Researcher: What surface of the target does the binder cover?

Modeller: A mostly helical, arginine-rich face of the regulatory protein RecX from Bradymonadales. All structures and outcomes here are computed predictions, untested by experiment.

Researcher: The target sequence is: MKSLKSDAKEHTREDVEAAAYRFLARRDHACGELRQKLGRYDFEPELVEAVLSELVDRGYLDDARFAETQGQALARKGWGPAQIAHRLRQRGVESVHIDAVLDLVEAEASFRVRASEYLRGKFGAPETLDERAQRRAFRHMVYRGYAPGLVRRLLFDA

The starting minibinder, 91 residues long, is: MTYDLNVLVAPVRDQHGLFYMVGFEVMPSSDEQEDDFLPKYSRTYEFLATGMTEDEVEAEVNKYVAQAADEVRAQGFDIGDIIFHSLIELD

Computed backbone of the complex, before any changes:
């Protein structure tokens, strides 16, 4: 069903571009994330898609770059690979870019090393933990996105 | 400045049963933040959920959400949105 509303001043392509550039001036975005934010306006959907496509063509939107920047930041904060993947997926990032950033992060410093540093910073040296503290640390580390097998090795095989 | 309360809910099973981890992060609203992914506040709760129905789990999670919202408001954060994230894909 088509709208029969009066011809109020319609948004132009330049209006969509201005809004998009305001968001991008604040930070980088995944394409899907910016689409959602632009959806808060009364823009014609076809016009939004045309602008997004142009921003991708010009390199202002690049999901591979977005994934690399965000994945590295999340890793620096001690998030494990499962959480990094989850957070990127929620921003609409495709699996190919998620896999690529996880490989990049692993190559810079392994998730084993990252997990060990985070665990020690949060809970202290694993050998000093009693059984209850070890169980709490295990659950917390899995929550942070580290593989349970890796966490067991850090806590129990030391 | 307006902040969002991000809620991350994850089931974690160990040899003692099924636990739900409920993590909270206070982040500046994404519309107001240039490139900051650092939480201004972060806290994690857990509870044993073995034998709980989905409604009971939801009620328990909402109890922690209300508690966390009160705590962060008491610290002076102006909370605009509460945003839920699920880790089901992390299983």
């Amino acid at each position: 069903m088509k709208s029969l509303k009066s011809d109020a001043k319609e948004h132009t392509r330049e209006d969509v571009e201005a809004a998009a550039y305001r968001f991008l001036a604040r930070r980088d975005h995944a394409c899907g994330e910016l689409r959602q934010k632009l959806g808060r306006y009364d823009f014609e959907p076809e016009l939004v898609e045309a602008v997004l496509s142009e921003l991708v063509d010009r390199g202002y939107l690049d999901d591979a770059r977005f994934a690399e920047t965000q994945g590295q930041a999340l890793a620096r904060k001690g998030w494990g690979p499962a959480q990094i993947a989850h957070r990127l997926r929620q921003r609409g990032v495709e699996s190919v870019h998620i896999d690529a950033v996880l490989d990049l992060v692993e190559a810079e410093a392994s998730f084993r090393v990252r997990a060990s540093e985070y665990l020690r910073g949060k809970f202290g040296a694993p050998e000093t933990l009693d059984e209850r503290a070890q169980r709490r640390a295990f659950r917390h580390m899995v929550y942070r996105g580290y593989a349970p097998g890796l966490v067991r090795r850090l806590l129990f095989d030391a | 400045m307006t902040y969002d309360l991000n809620v991350l809910v994850a089931p974690v099973r160990d040899q003692h049963g099924l636990f739900y981890m409920v993590g909270f992060e206070v982040m500046p609203s994404s519309d107001e933040q240039e490139d900051d992914f650092l939480p201004k506040y972060s806290r994690t709760y857990e509870f044993l959920a073995t034998g709980m129905t989905e409604d009971e789990v939801e009620a328990e999670v909402n109890k922690y959400v209300a508690q966390a919202a009160d705590e962060v408001r008491a610290q002076g954060f102006d909370i605009g949105d509460i945003i839920f994230h699920s880790l089901i894909e992390l299983d």

The first design swaps H to E at binder position 16, a loop residue resting against the target's R135. What happens?

Modeller: It comes out ahead in the prediction and becomes the baseline. E16 still lies against R135 and forms salt bridges with it and target R139, so complementary charge is the likely benefit.

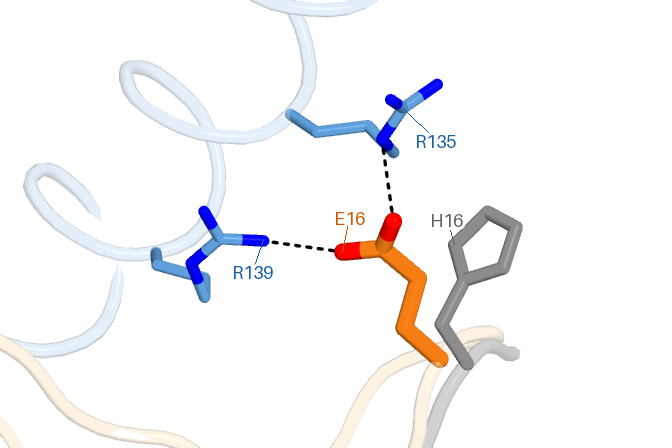
H to E at position 16, with the old side chain gray, the new one orange, and target R135 and R139 blue. Throughout, dashed lines are the polar contacts of just the one model drawn; the text follows the consensus of the predictions, so the two can differ.

Researcher: And G to V at position 23, in the second strand, where glycine grazes target Y143?

Modeller: The design is far less likely to bind, by the model, and the baseline stays. No reliable arrangement emerges to inspect; perhaps there is no room for a branched side chain.

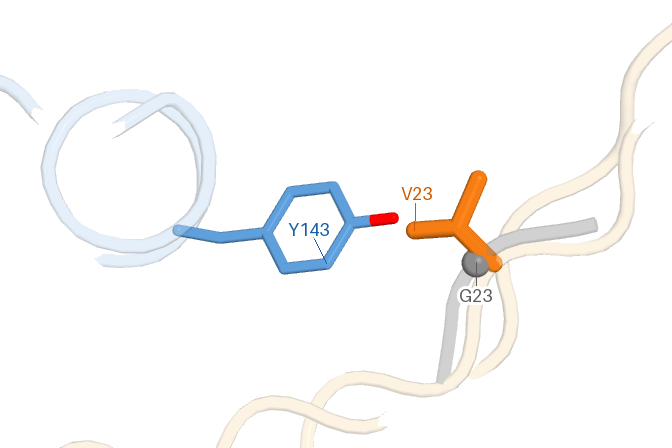
G to V at position 23 near target Y143, with the variant overlaid on the earlier pose.

Researcher: What about A to M at position 10 with E to G at position 16? A10, in the first strand, just brushes target Y143, while E16 bridges the two arginines.

Modeller: The pair comes out far ahead in the prediction, and both swaps carry forward. M10 nestles against target V142 and Y143, while G16 loses the salt bridges. Added hydrophobic contact may outweigh that loss, though this design alone cannot separate the effects.

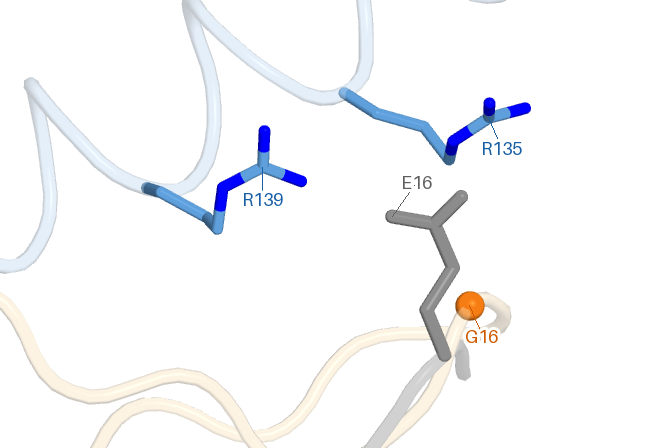
E to G at position 16, beside target R135 and R139.

Researcher: Then M to A at position 10, changing the side chain on V142 and Y143?

Modeller: That is predicted to be very harmful, so M10 stays. Alanine reaches only Y143, and the binder shifts. This isolates position 10 and points to methionine as the source of the previous gain, probably by filling space alanine cannot.

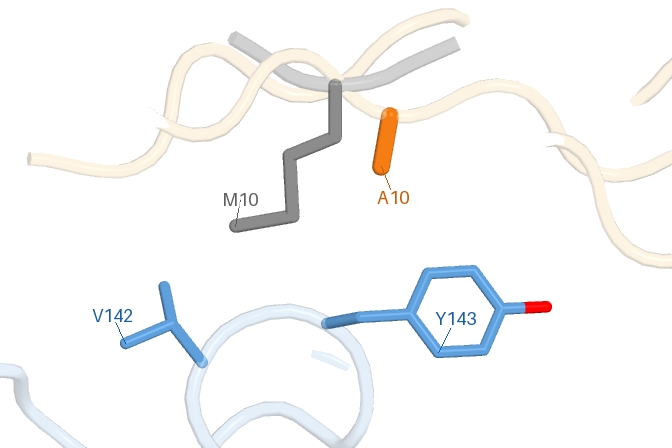
M to A at position 10, beside target V142 and Y143.

Researcher: How about S to D at position 42, a third-strand residue with no consistent target contact?

Modeller: It is predicted to stabilize the complex and joins the baseline. D42 only skims target R144, but the binder repositions, and its E32 gains a salt bridge to target R22. Extra negative charge may suit this basic surface; the local contact explains little.

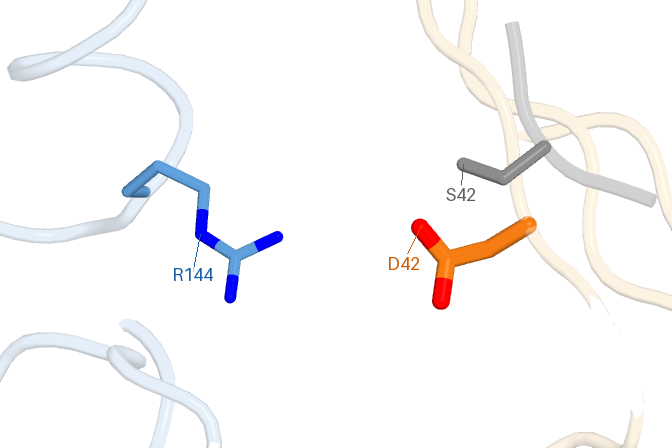
S to D at position 42, near target R144.

Researcher: Next are two loop swaps, Q to M at position 33 and I to N at position 88. Q33 lightly touches target R26, and I88 leans on target H86.

Modeller: The prediction is essentially unchanged, and neither is kept. M33 lies along R26 with a backbone hydrogen bond to it, while N88 loses hold of H86. A gain and a loss may cancel, or both may matter little.

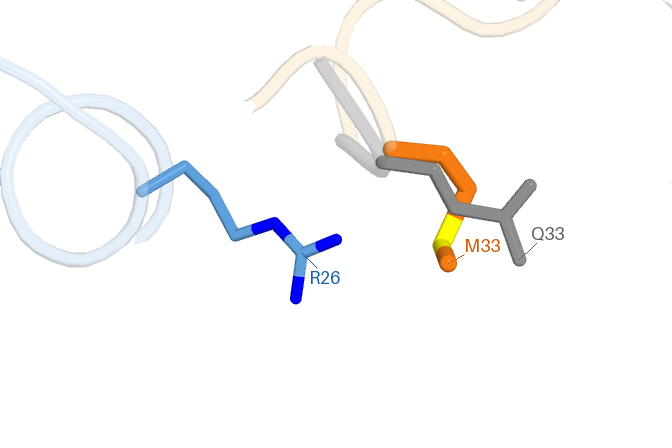
Q to M at position 33, beside target R26.

Researcher: What of F to H at position 37? This loop phenylalanine sits against target F66, Q70, L74 and R91.

Modeller: The design comes out behind in the prediction. H37 finds no stable partner, suggesting that a smaller, more polar ring suits this partly hydrophobic patch poorly.

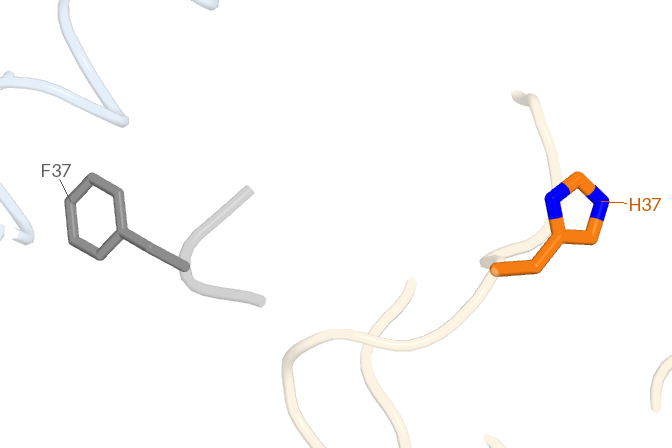
F to H at position 37, with the old binder overlaid on the new pose.

Researcher: And E to Q at position 25 with L to F at position 38? E25, in the second strand, forms a salt bridge with target R87; loop residue L38 touches target L74 and K77.

Modeller: Together they are predicted to destabilize the complex greatly. Q25 has just a hydrogen bond to R87, F38 adds contact with target A73, and binder E34 loses its salt bridges. Lost charge or added bulk could be responsible; neither is isolated.

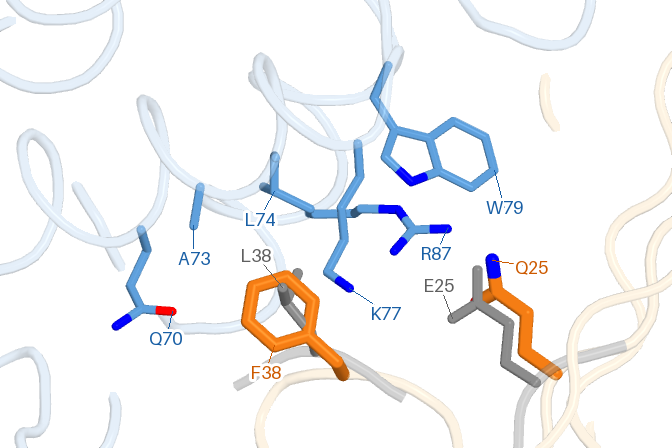
L to F at position 38 and E to Q at position 25, with target Q70, A73, L74, K77, W79 and R87.

Researcher: What about G to E at position 16, where glycine now has no regular partner?

Modeller: By the model, this design is more likely to bind, and it becomes the baseline. E16 rests on target R135 and pairs with R139, probably restoring useful attraction. The earlier double swap apparently gained despite its glycine.

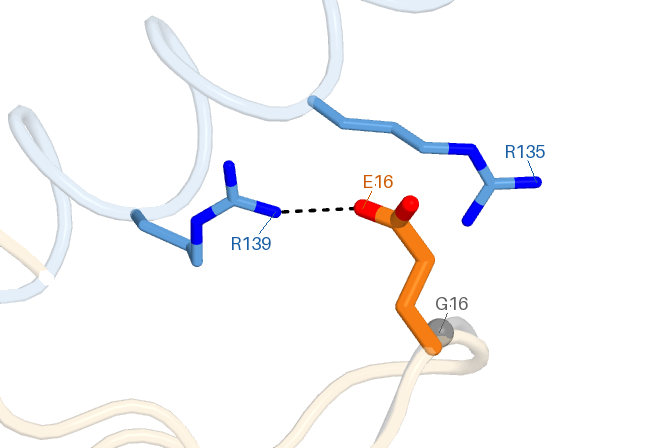
G to E at position 16, beside target R135 and R139.

Researcher: And E to H at position 46, in the third strand, where glutamate also pairs with target R139?

Modeller: The swap is predicted to be harmful. H46 touches target R136, but the salt bridge is gone, as is binder T44's contact with target H140. Losing an acid among arginines is a plausible cost.

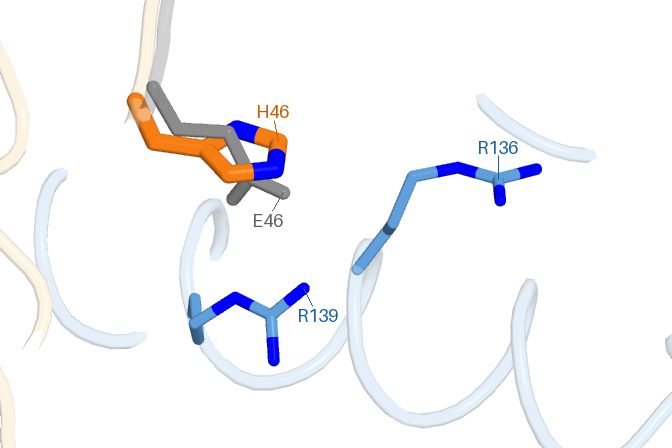
E to H at position 46, beside target R136 and R139.

Researcher: Suppose we swap E to D at both positions 34 and 46? Loop residue E34 bridges target R27 and K37, close to the like-charged target E33; E46 bridges R139.

Modeller: That design falls behind in the prediction. The salt bridges survive and D46 adds one to target R136, so charge pairing doesn't explain it. Binder D14 and I88 lose packing, perhaps as the interface adjusts to shorter acids, but neither swap can be singled out.

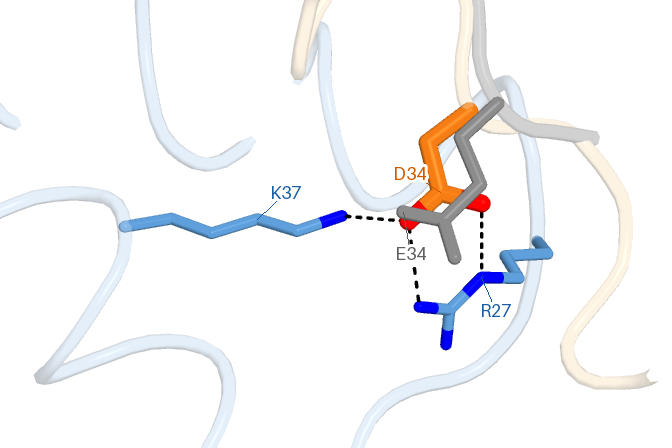
E to D at position 34, beside target R27 and K37.

Researcher: What does V to D at position 12 do? This first-strand valine lies against target R139 and V142.

Modeller: Binding becomes far less likely, by the model, with no dependable placement of the binder. Despite the nearby arginine, this site probably needs nonpolar contact, and burying a charge is costly.

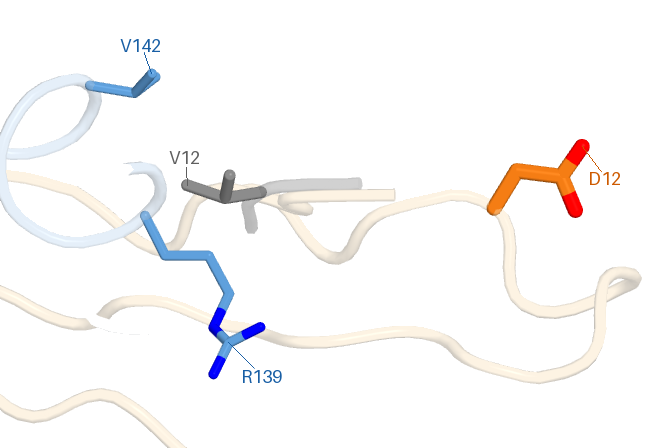
V to D at position 12 near target R139 and V142, with the variant overlaid on the earlier pose.

Researcher: And E to D at position 34 with L to E at position 90? E34 pairs with target R27 and K37, and loop residue L90 covers target A82, Q83 and H86.

Modeller: The combination is predicted to destabilize the complex. D34 keeps both bridges, while E90 merely grazes target A82, Y146, A147 and P148. Lost leucine packing may be the cause, but D34 appears in both unfavorable pairs and could contribute.

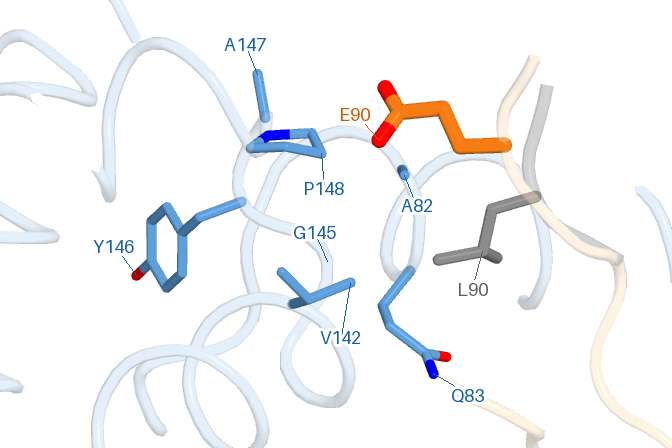
L to E at position 90, with target residues including A82, Q83, Y146 and P148.

Researcher: How about E to W at position 16, replacing the glutamate at target R135 and R139?

Modeller: It comes out behind in the prediction. Tryptophan still lies on R135 but cannot form the salt bridge, suggesting that charge matters more than bulk here.

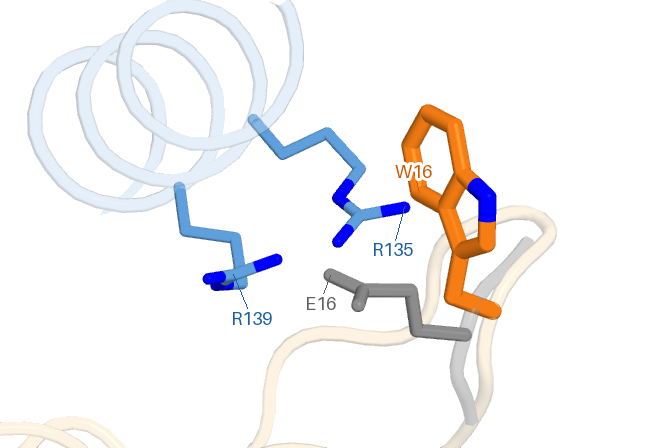
E to W at position 16, beside target R135 and R139.

Researcher: And F to Y at position 37? In this baseline, F37 contacts target Q70, L74 and R91, with a backbone hydrogen bond to R91.

Modeller: One added hydroxyl is predicted to be very harmful. Y37 holds no lasting contact, and the binder moves. The site may lack room or a partner for that polar group.

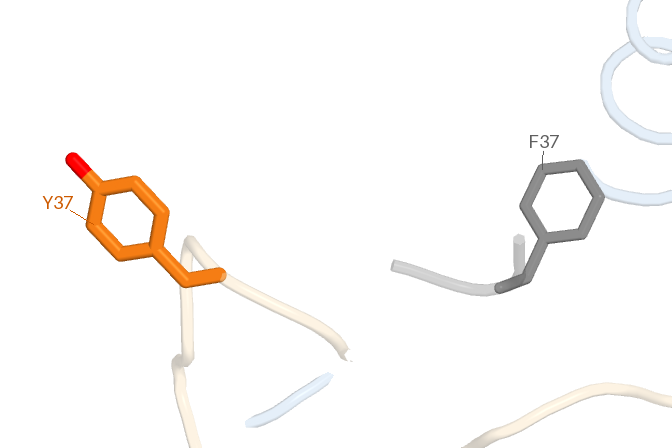
F to Y at position 37, with the old binder overlaid on the new pose.

Researcher: What about F to S at position 37, starting from those same contacts?

Modeller: This design lands far behind in the prediction. S37 leaves the patch, the binder shifts, and its D31 and E32 lose salt bridges to target R40 and R22, respectively. Phenylalanine probably anchors the whole loop.

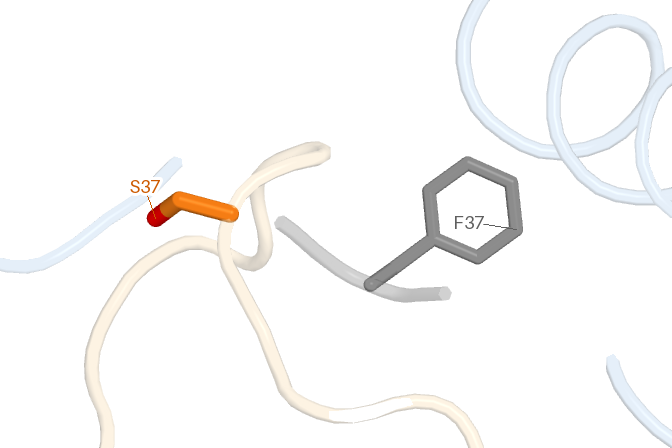
F to S at position 37, with the old binder overlaid on the new pose.

Researcher: Which design is best overall?

Modeller: The one carrying A to M at position 10, H to E at position 16 and S to D at position 42. By the model, it is far more likely to bind than the start, and its interface is confidently predicted.

Its sequence is: MTYDLNVLVMPVRDQEGLFYMVGFEVMPSSDEQEDDFLPKYDRTYEFLATGMTEDEVEAEVNKYVAQAADEVRAQGFDIGDIIFHSLIELD

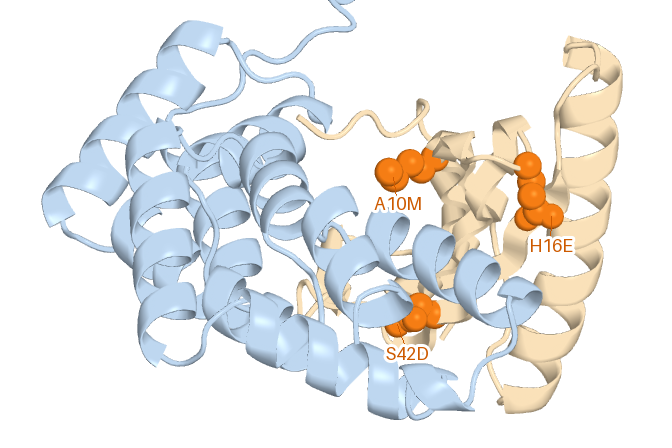
The final complex, with the target pale blue, the binder pale orange, and side chains that differ from the start as orange spheres.

Researcher: So what does this target want from a binder?

Modeller: The predictions favor nonpolar anchors surrounded by acids. Binder M10 and V12 cover the patch around target V142 and Y143, and F37 sits by target L74. Glutamates at binder positions 16 and 46 pair with target R139, and aspartate is preferred to serine at 42. Keeping binder E25, E34, L38 and L90 looks prudent, though that evidence comes only from paired swaps. The predictions disfavor valine in place of G23, a charge at 12, a short side chain at 10, and more polar replacements for F37, even tyrosine.